Sequence changes in a two-helix binder for the PHD finger protein ALFIN-LIKE

The binder covers a largely helical face of its target, the PHD finger protein ALFIN-LIKE from rosids. Greasy and aromatic side chains fill the middle of this face, charged residues are scattered among them, and a loop rich in proline and glycine runs along one side. Every structure and outcome described here is computed by a prediction model, and none has been tested in the laboratory.

Target sequence: MAPKPRTVKEIFKDYRGRRTALINALTRDADQVYDLCDPEKENLCLYGHSDESWEVCLPEEQVPTDIPEPALGINFGREGINRSDWFRMVAMHSDSWLVCVAYYFGFSLNSNERAQLFNLMNNLPNISEVVANWKPDGDKSTKNSGNNSRGNTQVSVFL

Starting binder sequence: MNVYDKYIKKLEKAEKQMKKAIVKIGKKLGLEDGEEVKEIKEEAKKIFEKRISNYKKTIKEMEKK

This is the structural model for those sequences.
């Protein structure tokens, strides 16, 4: 288990990892997320982890883990909205949770350090903006799992 | 109530949950009602209220299309 982030740089790195996870879930892996978010099931949460992996599951009932829980109900009914709007609204919820996690870790910071952290976060587009501008044809790499967008650059250089 | 209004309500609930989580964490750390918890709460209020307000406005624009 990785230690809890304590500095601005560590917290922002954690934030970027979870942010990437959530973006991947709602863009690259959107079909899988859509299928997992069955409106007939109990309220589900979308988690973004610091290692860039995402997860759709029930919230933990136990109070509290090391981080806040995402808002419930990302799998609400989809009648009356198009798919693109649905993903944008889920992205808004996920972004809110992402910011809350960073703020939770910010308890270890003083006021000046928290301001620095939130300036770094605000320099990145929020998840809803990224999802709204997502162009699947612009990312035509067939290897969207585990590889960067430029495809195994390090491997091709040495092979 | 339509799906867009339901989603706005979910965002409002999420904001309340985040504020409660901040207070709960402060209590766990022994900082309840201390100056540090009040400062952190006000910072969170400004950040979350601005983001949620912008999201509610965006959702209303999506509904009108």
């Amino acid at each position: 288990m990785a230690p809890k982030p304590r500095t601005v740089k560590e917290i922002f790195k954690d934030y970027r990892g979870r942010r990437t996870a959530l973006i991947n879930a709602l863009t690259r892996d959107a079909d899988q997320v859509y299928d997992l978010c069955d409106p007939e099931k109990e309220n589900l949460c979308l988690y973004g982890h610091s290692d860039e992996s995402w997860e759709v599951c029930l919230p933990e009932e136990q109070v509290p883990t090391d981080i806040p829980e995402p808002a419930l109900g990302i799998n609400f009914g989809r009648e009356g909205i198009n798919r693109s709007d649905w993903f944008r609204m889920v992205a808004m919820h996920s972004d809110s949770w992402l910011v809350c996690v960073a703020y939770y870790f910010g308890f270890s910071l003083n006021s000046n350090e928290r301001a620095q952290l939130f300036n770094l976060m605000n320099n990145l587009p929020n998840i809803s903006e990224v999802v709204a501008n997502w162009k699947p044809d612009g990312d035509k790499s067939t290897k969207n799992s585990g590889n960067n967008s430029r495809g195994n650059t390090q491997v091709s250089v040495f092979l | 109530m339509n799906v867009y209004d339901k989603y706005i309500k979910k965002l409002e609930k999420a904001e309340k949950q985040m504020k409660k989580a901040i207070v709960k964490i402060g209590k766990k750390l022994g900082l309840e009602d201390g100056e540090e918890v009040k400062e952190i709460k006000e910072e969170a209020k400004k950040i979350f209220e601005k983001r949620i307000s912008n999201y509610k406005k965006t959702i209303k624009e999506m509904e009108k299309k």

The starting binder is a 65-residue minibinder, and two of its helices form the interface. In helix 1, binder residues V3, Y4, Y7, K10 and L11 lie against target residues F76, I81, D85, M89, M92 and H93, while M18, I22, I25 and L29 continue along S96, C100, Y103, Y104 and F107. In helix 2, I40, E43 and A44 meet Y103, with I40 also reaching F107 and R114. Further along, R51 pairs with D95, Y55 bonds to D95 and N126, and M62 rests on D85, R88 and M89. Each design below is compared with the running best, which at first is this starting binder.

The first design carries K10D and M62R, one change in each helix. Introduced into this binder, the pair is predicted to be a severe setback for binding, and the running best stays as it is. Before the changes, K10 lies against F76 and H93, and M62 covers D85, R88 and M89. The model gives no trustworthy position for either new side chain, so contacts cannot explain the result. One possible factor is that M62R brings a positive charge towards the target's own R88, but the two changes are not separated.

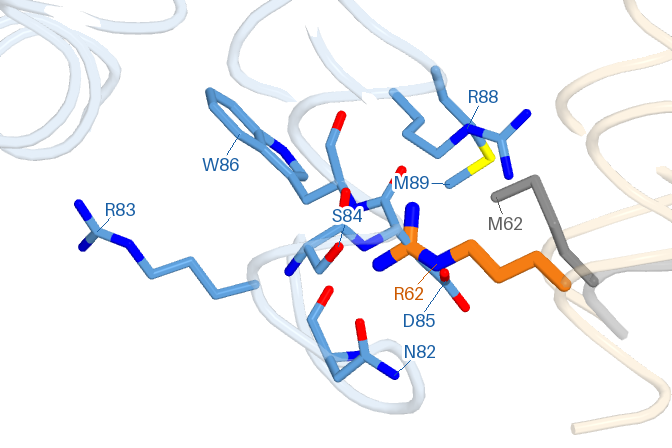
Close-up of M62R laid onto the earlier design's pose, with the old side chain gray, the new one orange, and target residues including D85, W86, R88 and M89 blue. Here and below, any dashes link polar atoms that lie close in one sampled model; some don't hold up in repeat predictions, and the text doesn't count them.

The next design makes M62A alone, near the end of helix 2. Should M62A be made, recognition of the target is expected to deteriorate, so the change is not kept. Methionine covers D85, R88 and M89, whereas alanine keeps only a marginal contact with D85. K10, in the other helix, also loses its contact with F76. The likely reason is size: alanine is too short to fill the space methionine occupies.

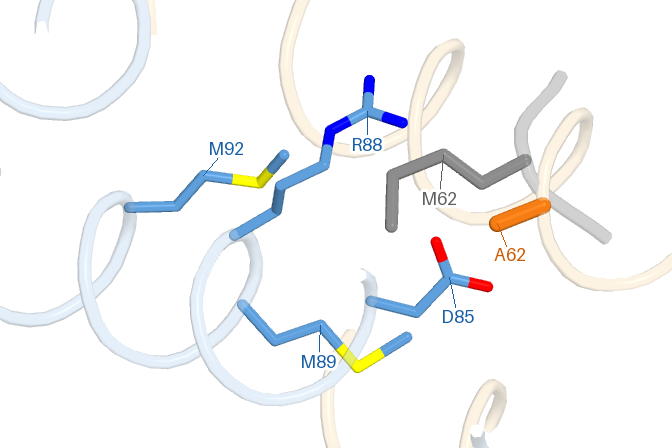
Close-up of M62A with target residues D85, R88, M89 and M92.

A44I enlarges a small residue in helix 2 that faces Y103. The grip of the A44I variant on the target is predicted neither to tighten nor to loosen, and the running best is unchanged. Isoleucine still rests on Y103, but the backbone hydrogen bond from position 44 to Y103 disappears, as do bonds made by E39, I40 and E43. In return, Y7 bonds to W86 and I47 reaches Y103. These gains and losses may roughly cancel.

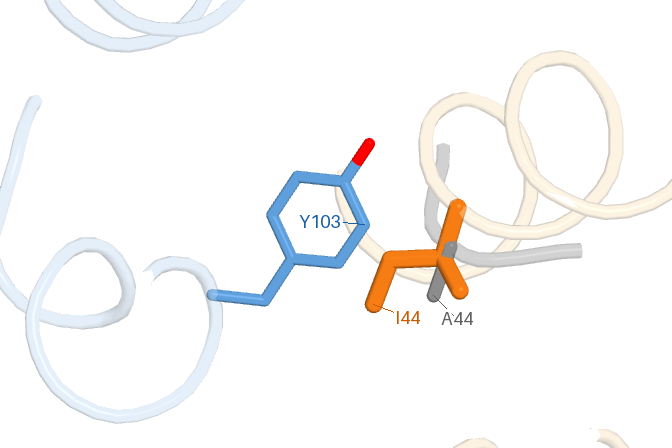
Close-up of A44I with target residue Y103.

The next design combines K24M in helix 1 with I40L in helix 2. Relative to the running best, it is predicted to bind about the same, and it is not carried forward. Position 24 has no steady target contact before or after. At position 40, leucine gives up the side-chain contact with Y103 but keeps those with F107 and R114, along with the backbone bond to Y103. Leucine and isoleucine are similar in size and greasiness, which probably explains the small effect.

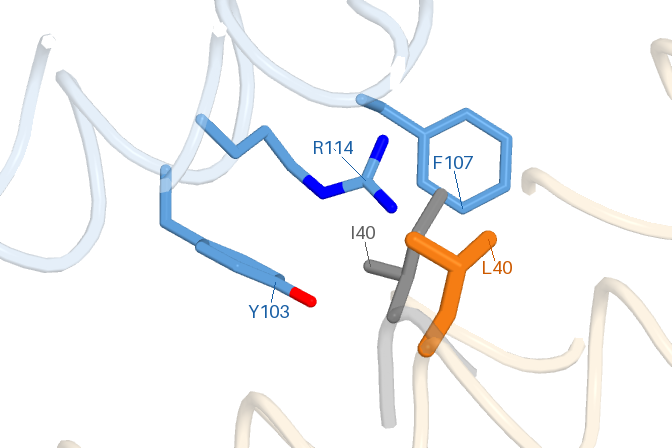
Close-up of I40L with target residues Y103, F107 and R114.

Y55R replaces an aromatic residue in the second half of helix 2. Introduced into this binder, Y55R is a predicted setback for binding, and the running best stands. Tyrosine touches M92, D95 and N126 and hydrogen-bonds to the last two. Arginine keeps M92, adding a bond to its backbone, and finds a new bond to S96, but it loses D95 and N126. The new bonds apparently do not make up for the lost ones, even though arginine's charge could in principle suit D95.

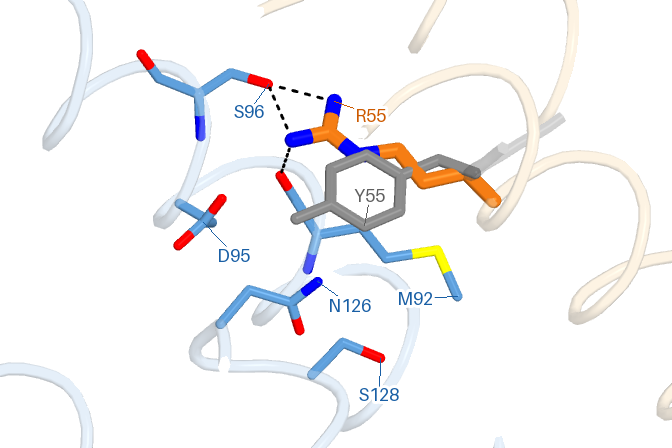
Close-up of Y55R with target residues M92, D95, S96, N126 and S128.

I25V trims a greasy residue in the later part of helix 1. Should I25V be made, recognition of the target is expected to continue unaltered, and the running best remains. Both side chains lie against Y104 and F107. Valine is only slightly smaller than isoleucine and equally nonpolar, so the similar result is unsurprising.

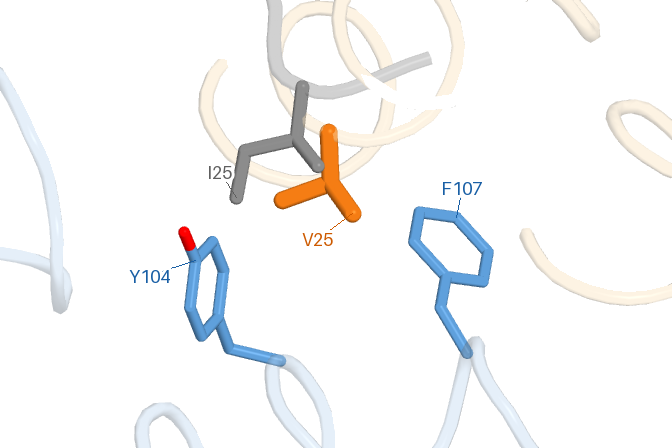
Close-up of I25V with target residues Y104 and F107.

The next design pairs Y7D with I22M, both in helix 1. The grip of this variant on the target is predicted to loosen greatly, and neither change is kept. Y7 starts against F76, M89 and H93, and I22 against Y103 and F107. Neither replacement has a reliable predicted position. A plausible cause is the negative charge that Y7D places beside greasy F76 and M89, though the share of I22M is unknown.

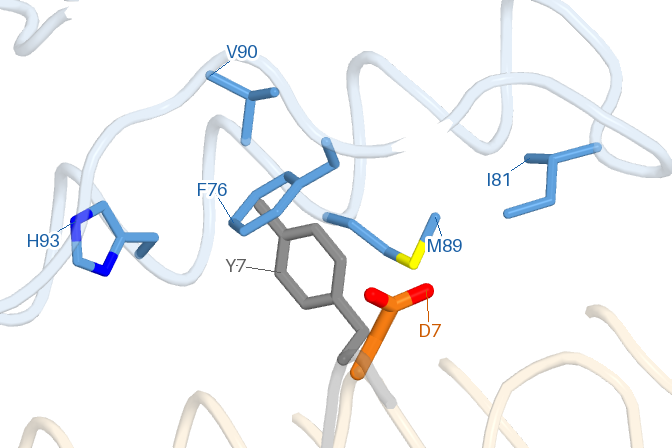
Close-up of Y7D with target residues F76, I81, M89, V90 and H93.

A44V and I47V alter two neighboring positions in helix 2. Relative to the running best, this design is predicted to bind about the same, so the binder is left as it was. V44 still rests on Y103 but without its backbone bond, and I40 and E43 also lose bonds to Y103. V47 moves from F118 to Y103. Continued greasy contact with Y103 may offset the missing bonds.

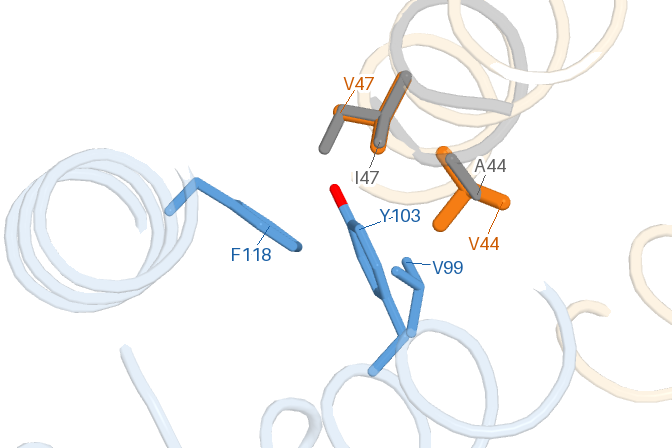
Close-up of A44V and I47V with target residues V99, Y103 and F118.

V3S and K6Y fall at the start of helix 1, beside the target's glycine-containing loop. Introduced together into this binder, they are a predicted improvement for binding, and both are carried forward. V3 had rested on F76 and I81; S3 bonds to the backbone of G77 and E79 and touches G77 and I81. K6 had no steady contact, whereas Y6 bonds to the backbone of G73 and covers F76 and G77. Y7 also gains bonds to the backbone of I74 and F76. Polar groups that can bond to exposed loop backbone probably help here, but the two changes are not tested apart.

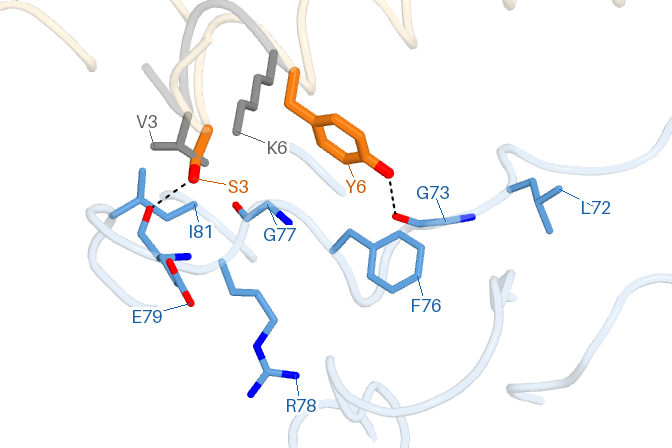
Close-up of V3S and K6Y with target residues L72, G73, F76, G77, R78, E79 and I81.

The next design adds I25K in helix 1 and K41I in helix 2. Should both be made, recognition of the target is expected to improve, and they join the running best. K25 still lies along Y104 and F107, though it sits near the like-charged K4 of the target. Position 41 has no steady contact before or after. These contacts do not explain the gain, nor do they show which change provides it.

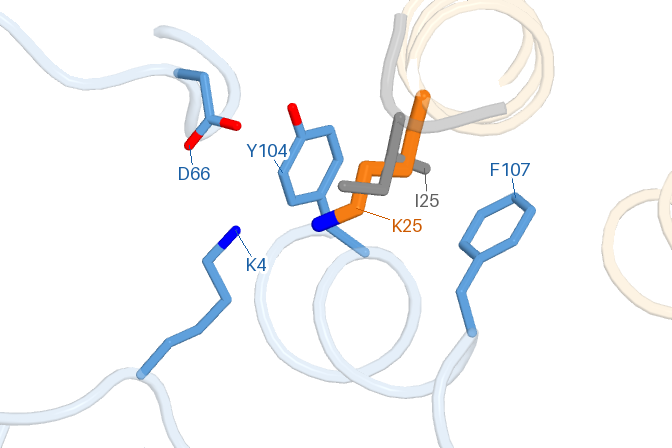
Close-up of I25K with target residues K4, D66, Y104 and F107.

A14L enlarges a residue midway along helix 1. The grip of the A14L variant on the target is predicted to tighten, and the change is carried forward. Alanine has no steady contact, while leucine reaches A71 and H93. Nearby, Q17 bonds to the backbone of E69 and K25 forms a salt bridge with D66, although R51 loses a bond to N122. The larger greasy side chain probably fills space that alanine leaves open.

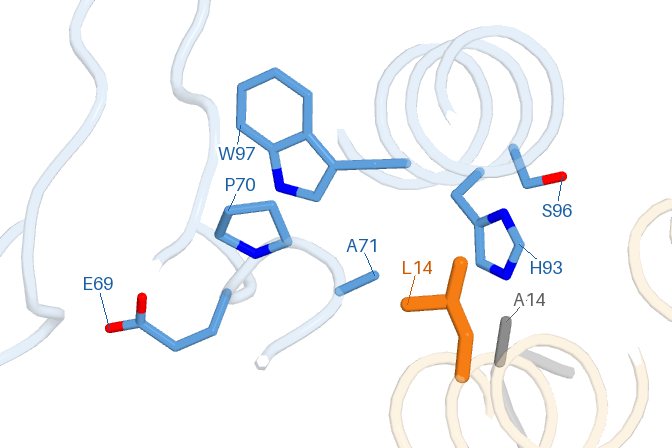
Close-up of A14L with target residues E69, P70, A71, H93, S96 and W97.

R51S shortens a charged residue in helix 2. Relative to the running best, the R51S variant is predicted to bind far worse, and it is set aside. Arginine makes a salt bridge with D95 and rests on V99; serine has no steady contact. K28 also loses its salt bridge with D66. The loss of the charge pairing with D95 is the likeliest reason.

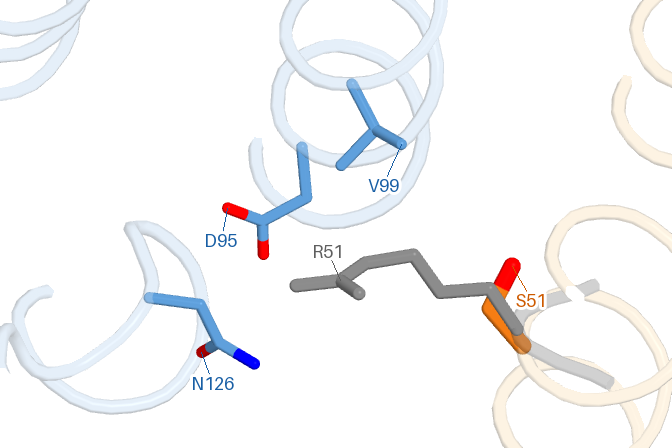
Close-up of R51S with target residues D95, V99 and N126.

The next design joins A21E in helix 1 to A44V in helix 2. Introduced into this binder, the pair is predicted to be a severe setback for binding, and the running best holds. A21 rests on P68, while E21 has only a faint contact with Y104. V44 keeps its contact with Y103. Because A44V was tolerated earlier alongside I47V, suspicion falls on the larger, charged E21, but this design alone cannot settle it.

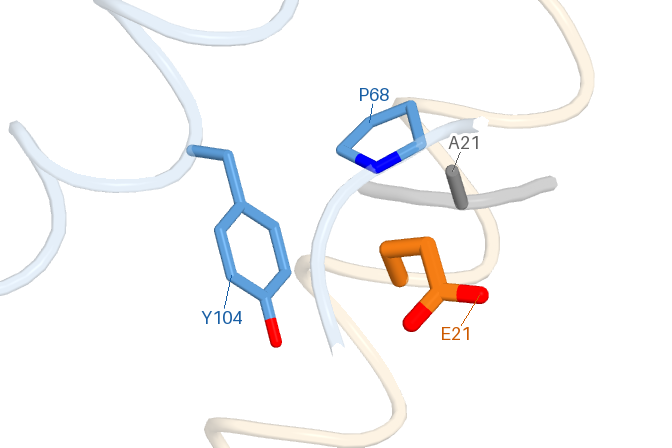
Close-up of A21E with target residues P68 and Y104.

I22L and I40E change one greasy position in each helix. Should both be made, recognition of the target is expected to deteriorate, and neither is kept. L22 keeps Y104 and F107 but loses Y103. E40 gains a salt bridge with R114 but gives up F107. Exchanging greasy contact for charge at position 40 may be costly, though the two changes are combined here.

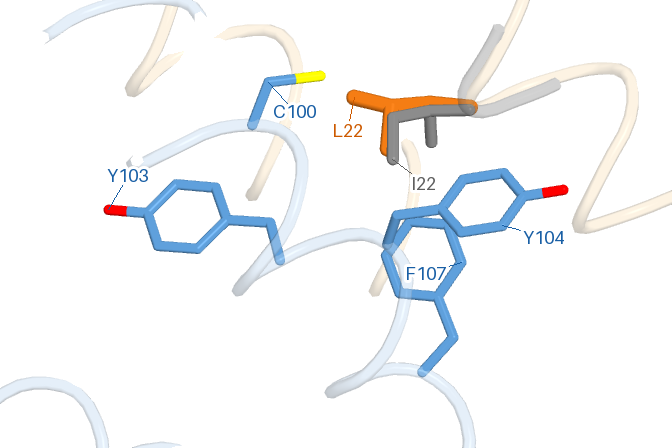
Close-up of I22L with target residues C100, Y103, Y104 and F107.

L14I revisits the middle of helix 1. The grip of the L14I variant on the target is predicted to loosen greatly, so L14 stays. Leucine touches A71 and H93; isoleucine keeps H93 and gains S96 but loses A71. K10 also loses A71 and G73. The two side chains are equally greasy, so the difference probably lies in shape, since isoleucine branches closer to the backbone.

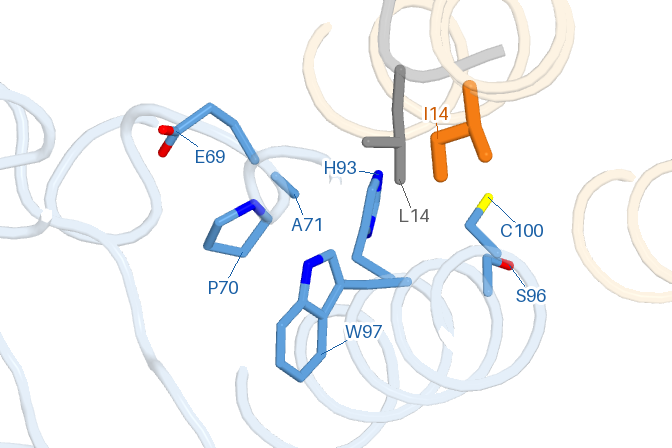
Close-up of L14I with target residues E69, P70, A71, H93, S96, W97 and C100.

I40E returns in the next design, now with Y55I, also in helix 2. Relative to the running best, this variant is predicted to bind far worse, and it is rejected. E40 pairs with R114 and bonds to S111 but loses F107. Y55 had bonded to D95, N126 and S128, while I55 touches only M92. Isoleucine cannot replace those side-chain hydrogen bonds, which may account for part of the loss.

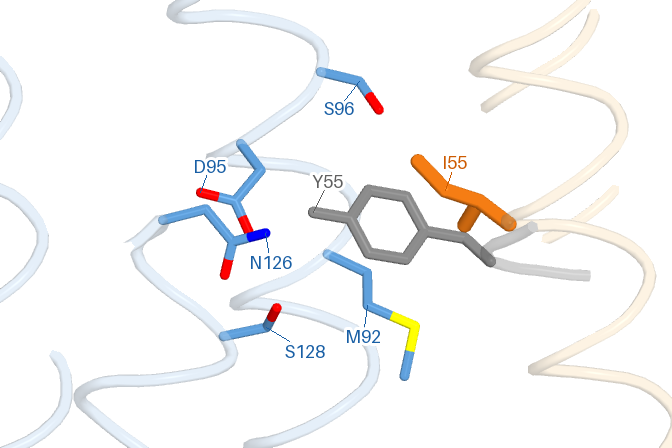
Close-up of Y55I with target residues M92, D95, S96, N126 and S128.

S3V and Y7F both remove a hydroxyl group from the start of helix 1. Introduced into this binder, the pair is predicted to be a severe setback for binding, and the running best is retained. V3 returns to F76 and I81 without the bonds to G77 and E79. F7 still covers F76 and M89 but loses the bonds to I74, F76 and W86. The missing polar contacts offer a likely reason, without showing which position matters more.

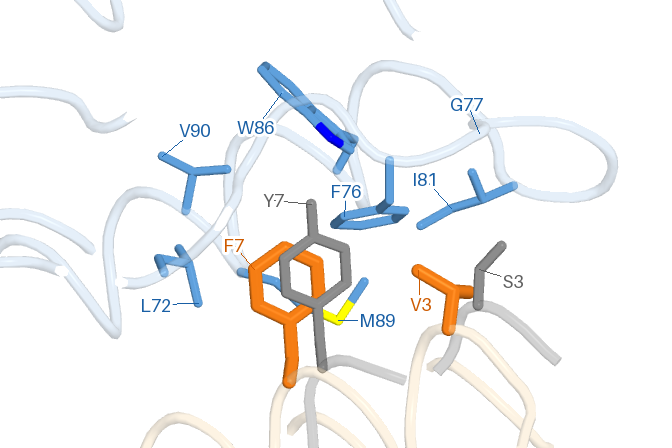
Close-up of S3V and Y7F with target residues L72, F76, G77, I81, W86, M89 and V90.

M18Y places an aromatic ring in the middle of helix 1. Should M18Y be made, recognition of the target is expected to continue largely unaltered, and M18 is kept. Methionine rests on S96 and C100. Tyrosine keeps both, adds P68 and W97, and bonds to the backbone of E69. However, Q17 loses its own bond to E69 and A21 loses P68, so the new contacts may largely replace existing ones.

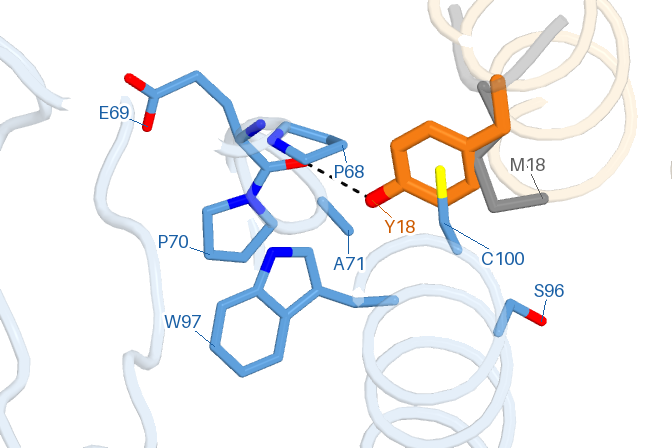
Close-up of M18Y with target residues P68, E69, P70, A71, S96, W97 and C100.

The next design makes I40E by itself. The grip of the I40E variant on the target is predicted to loosen greatly, and I40 remains. Glutamate forms a salt bridge with R114 but loses F107, and in helix 1 K10 gives up A71 and G73. With no partner change to blame, the result suggests that the salt bridge does not repay the loss of a greasy side chain beside F107.

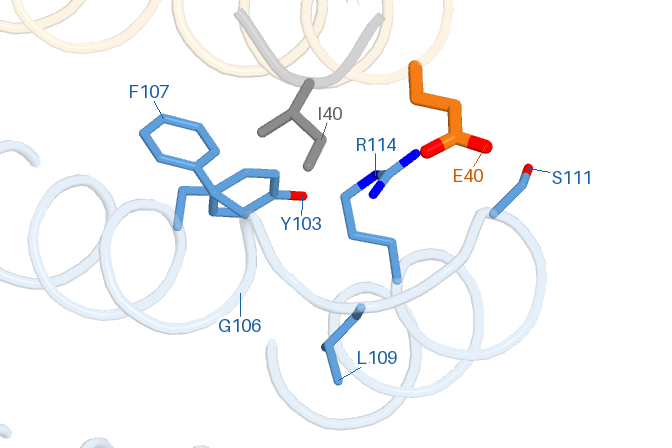
Close-up of I40E with target residues Y103, G106, F107, L109, S111 and R114.

The best design overall is therefore the starting binder with V3S, K6Y, A14L, I25K and K41I. It is predicted to bind far better than the starting binder, and its modelled interface is confident.

Final binder sequence: MNSYDYYIKKLEKLEKQMKKAIVKKGKKLGLEDGEEVKEIIEEAKKIFEKRISNYKKTIKEMEKK

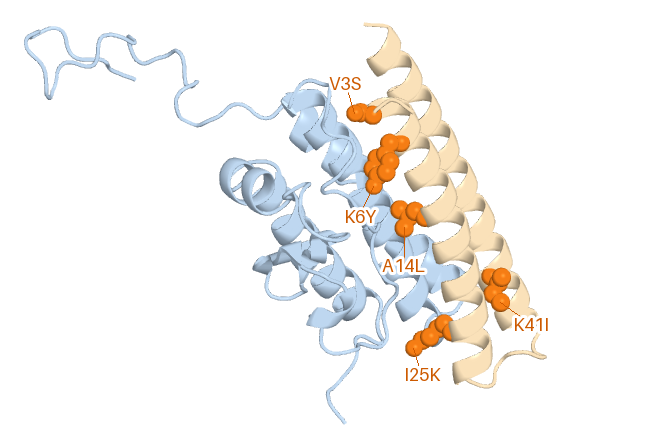
The whole final complex, with the target pale blue, the binder pale orange, and the side chains that differ from the start shown as orange spheres.

Taken together, the predictions favor a binder that matches each part of this surface with a different kind of side chain. Beside the target's loop from G73 to E79, they favor polar or aromatic residues that can bond to the backbone, as S3, Y6 and Y7 do, although the changes at these positions were always made in company. Y7 seems to need both its ring and its hydroxyl, since neither aspartate nor phenylalanine served in the combinations tried.

In the middle of helix 1, position 14 calls for leucine: alanine is too small, and isoleucine fares much worse despite similar greasiness. Position 18 accepts methionine or tyrosine. A small residue at position 21 looks safer than glutamate beside P68, but that rests on a paired change. Position 25 tolerates isoleucine or valine, and lysine is part of an improved pair whose benefit remains unexplained.

In helix 2, position 40 should stay greasy to meet F107; leucine appears acceptable in its pair, while glutamate is costly even when it pairs with R114. Position 44 tolerates alanine, valine or isoleucine against Y103. R51 should keep its charge for D95, Y55 its ring and hydrogen bonds to D95 and N126, and M62 its length over D85, R88 and M89. The changes to avoid are those that shorten these anchors, put a negative charge against greasy target residues, or give up an established contact for a new salt bridge.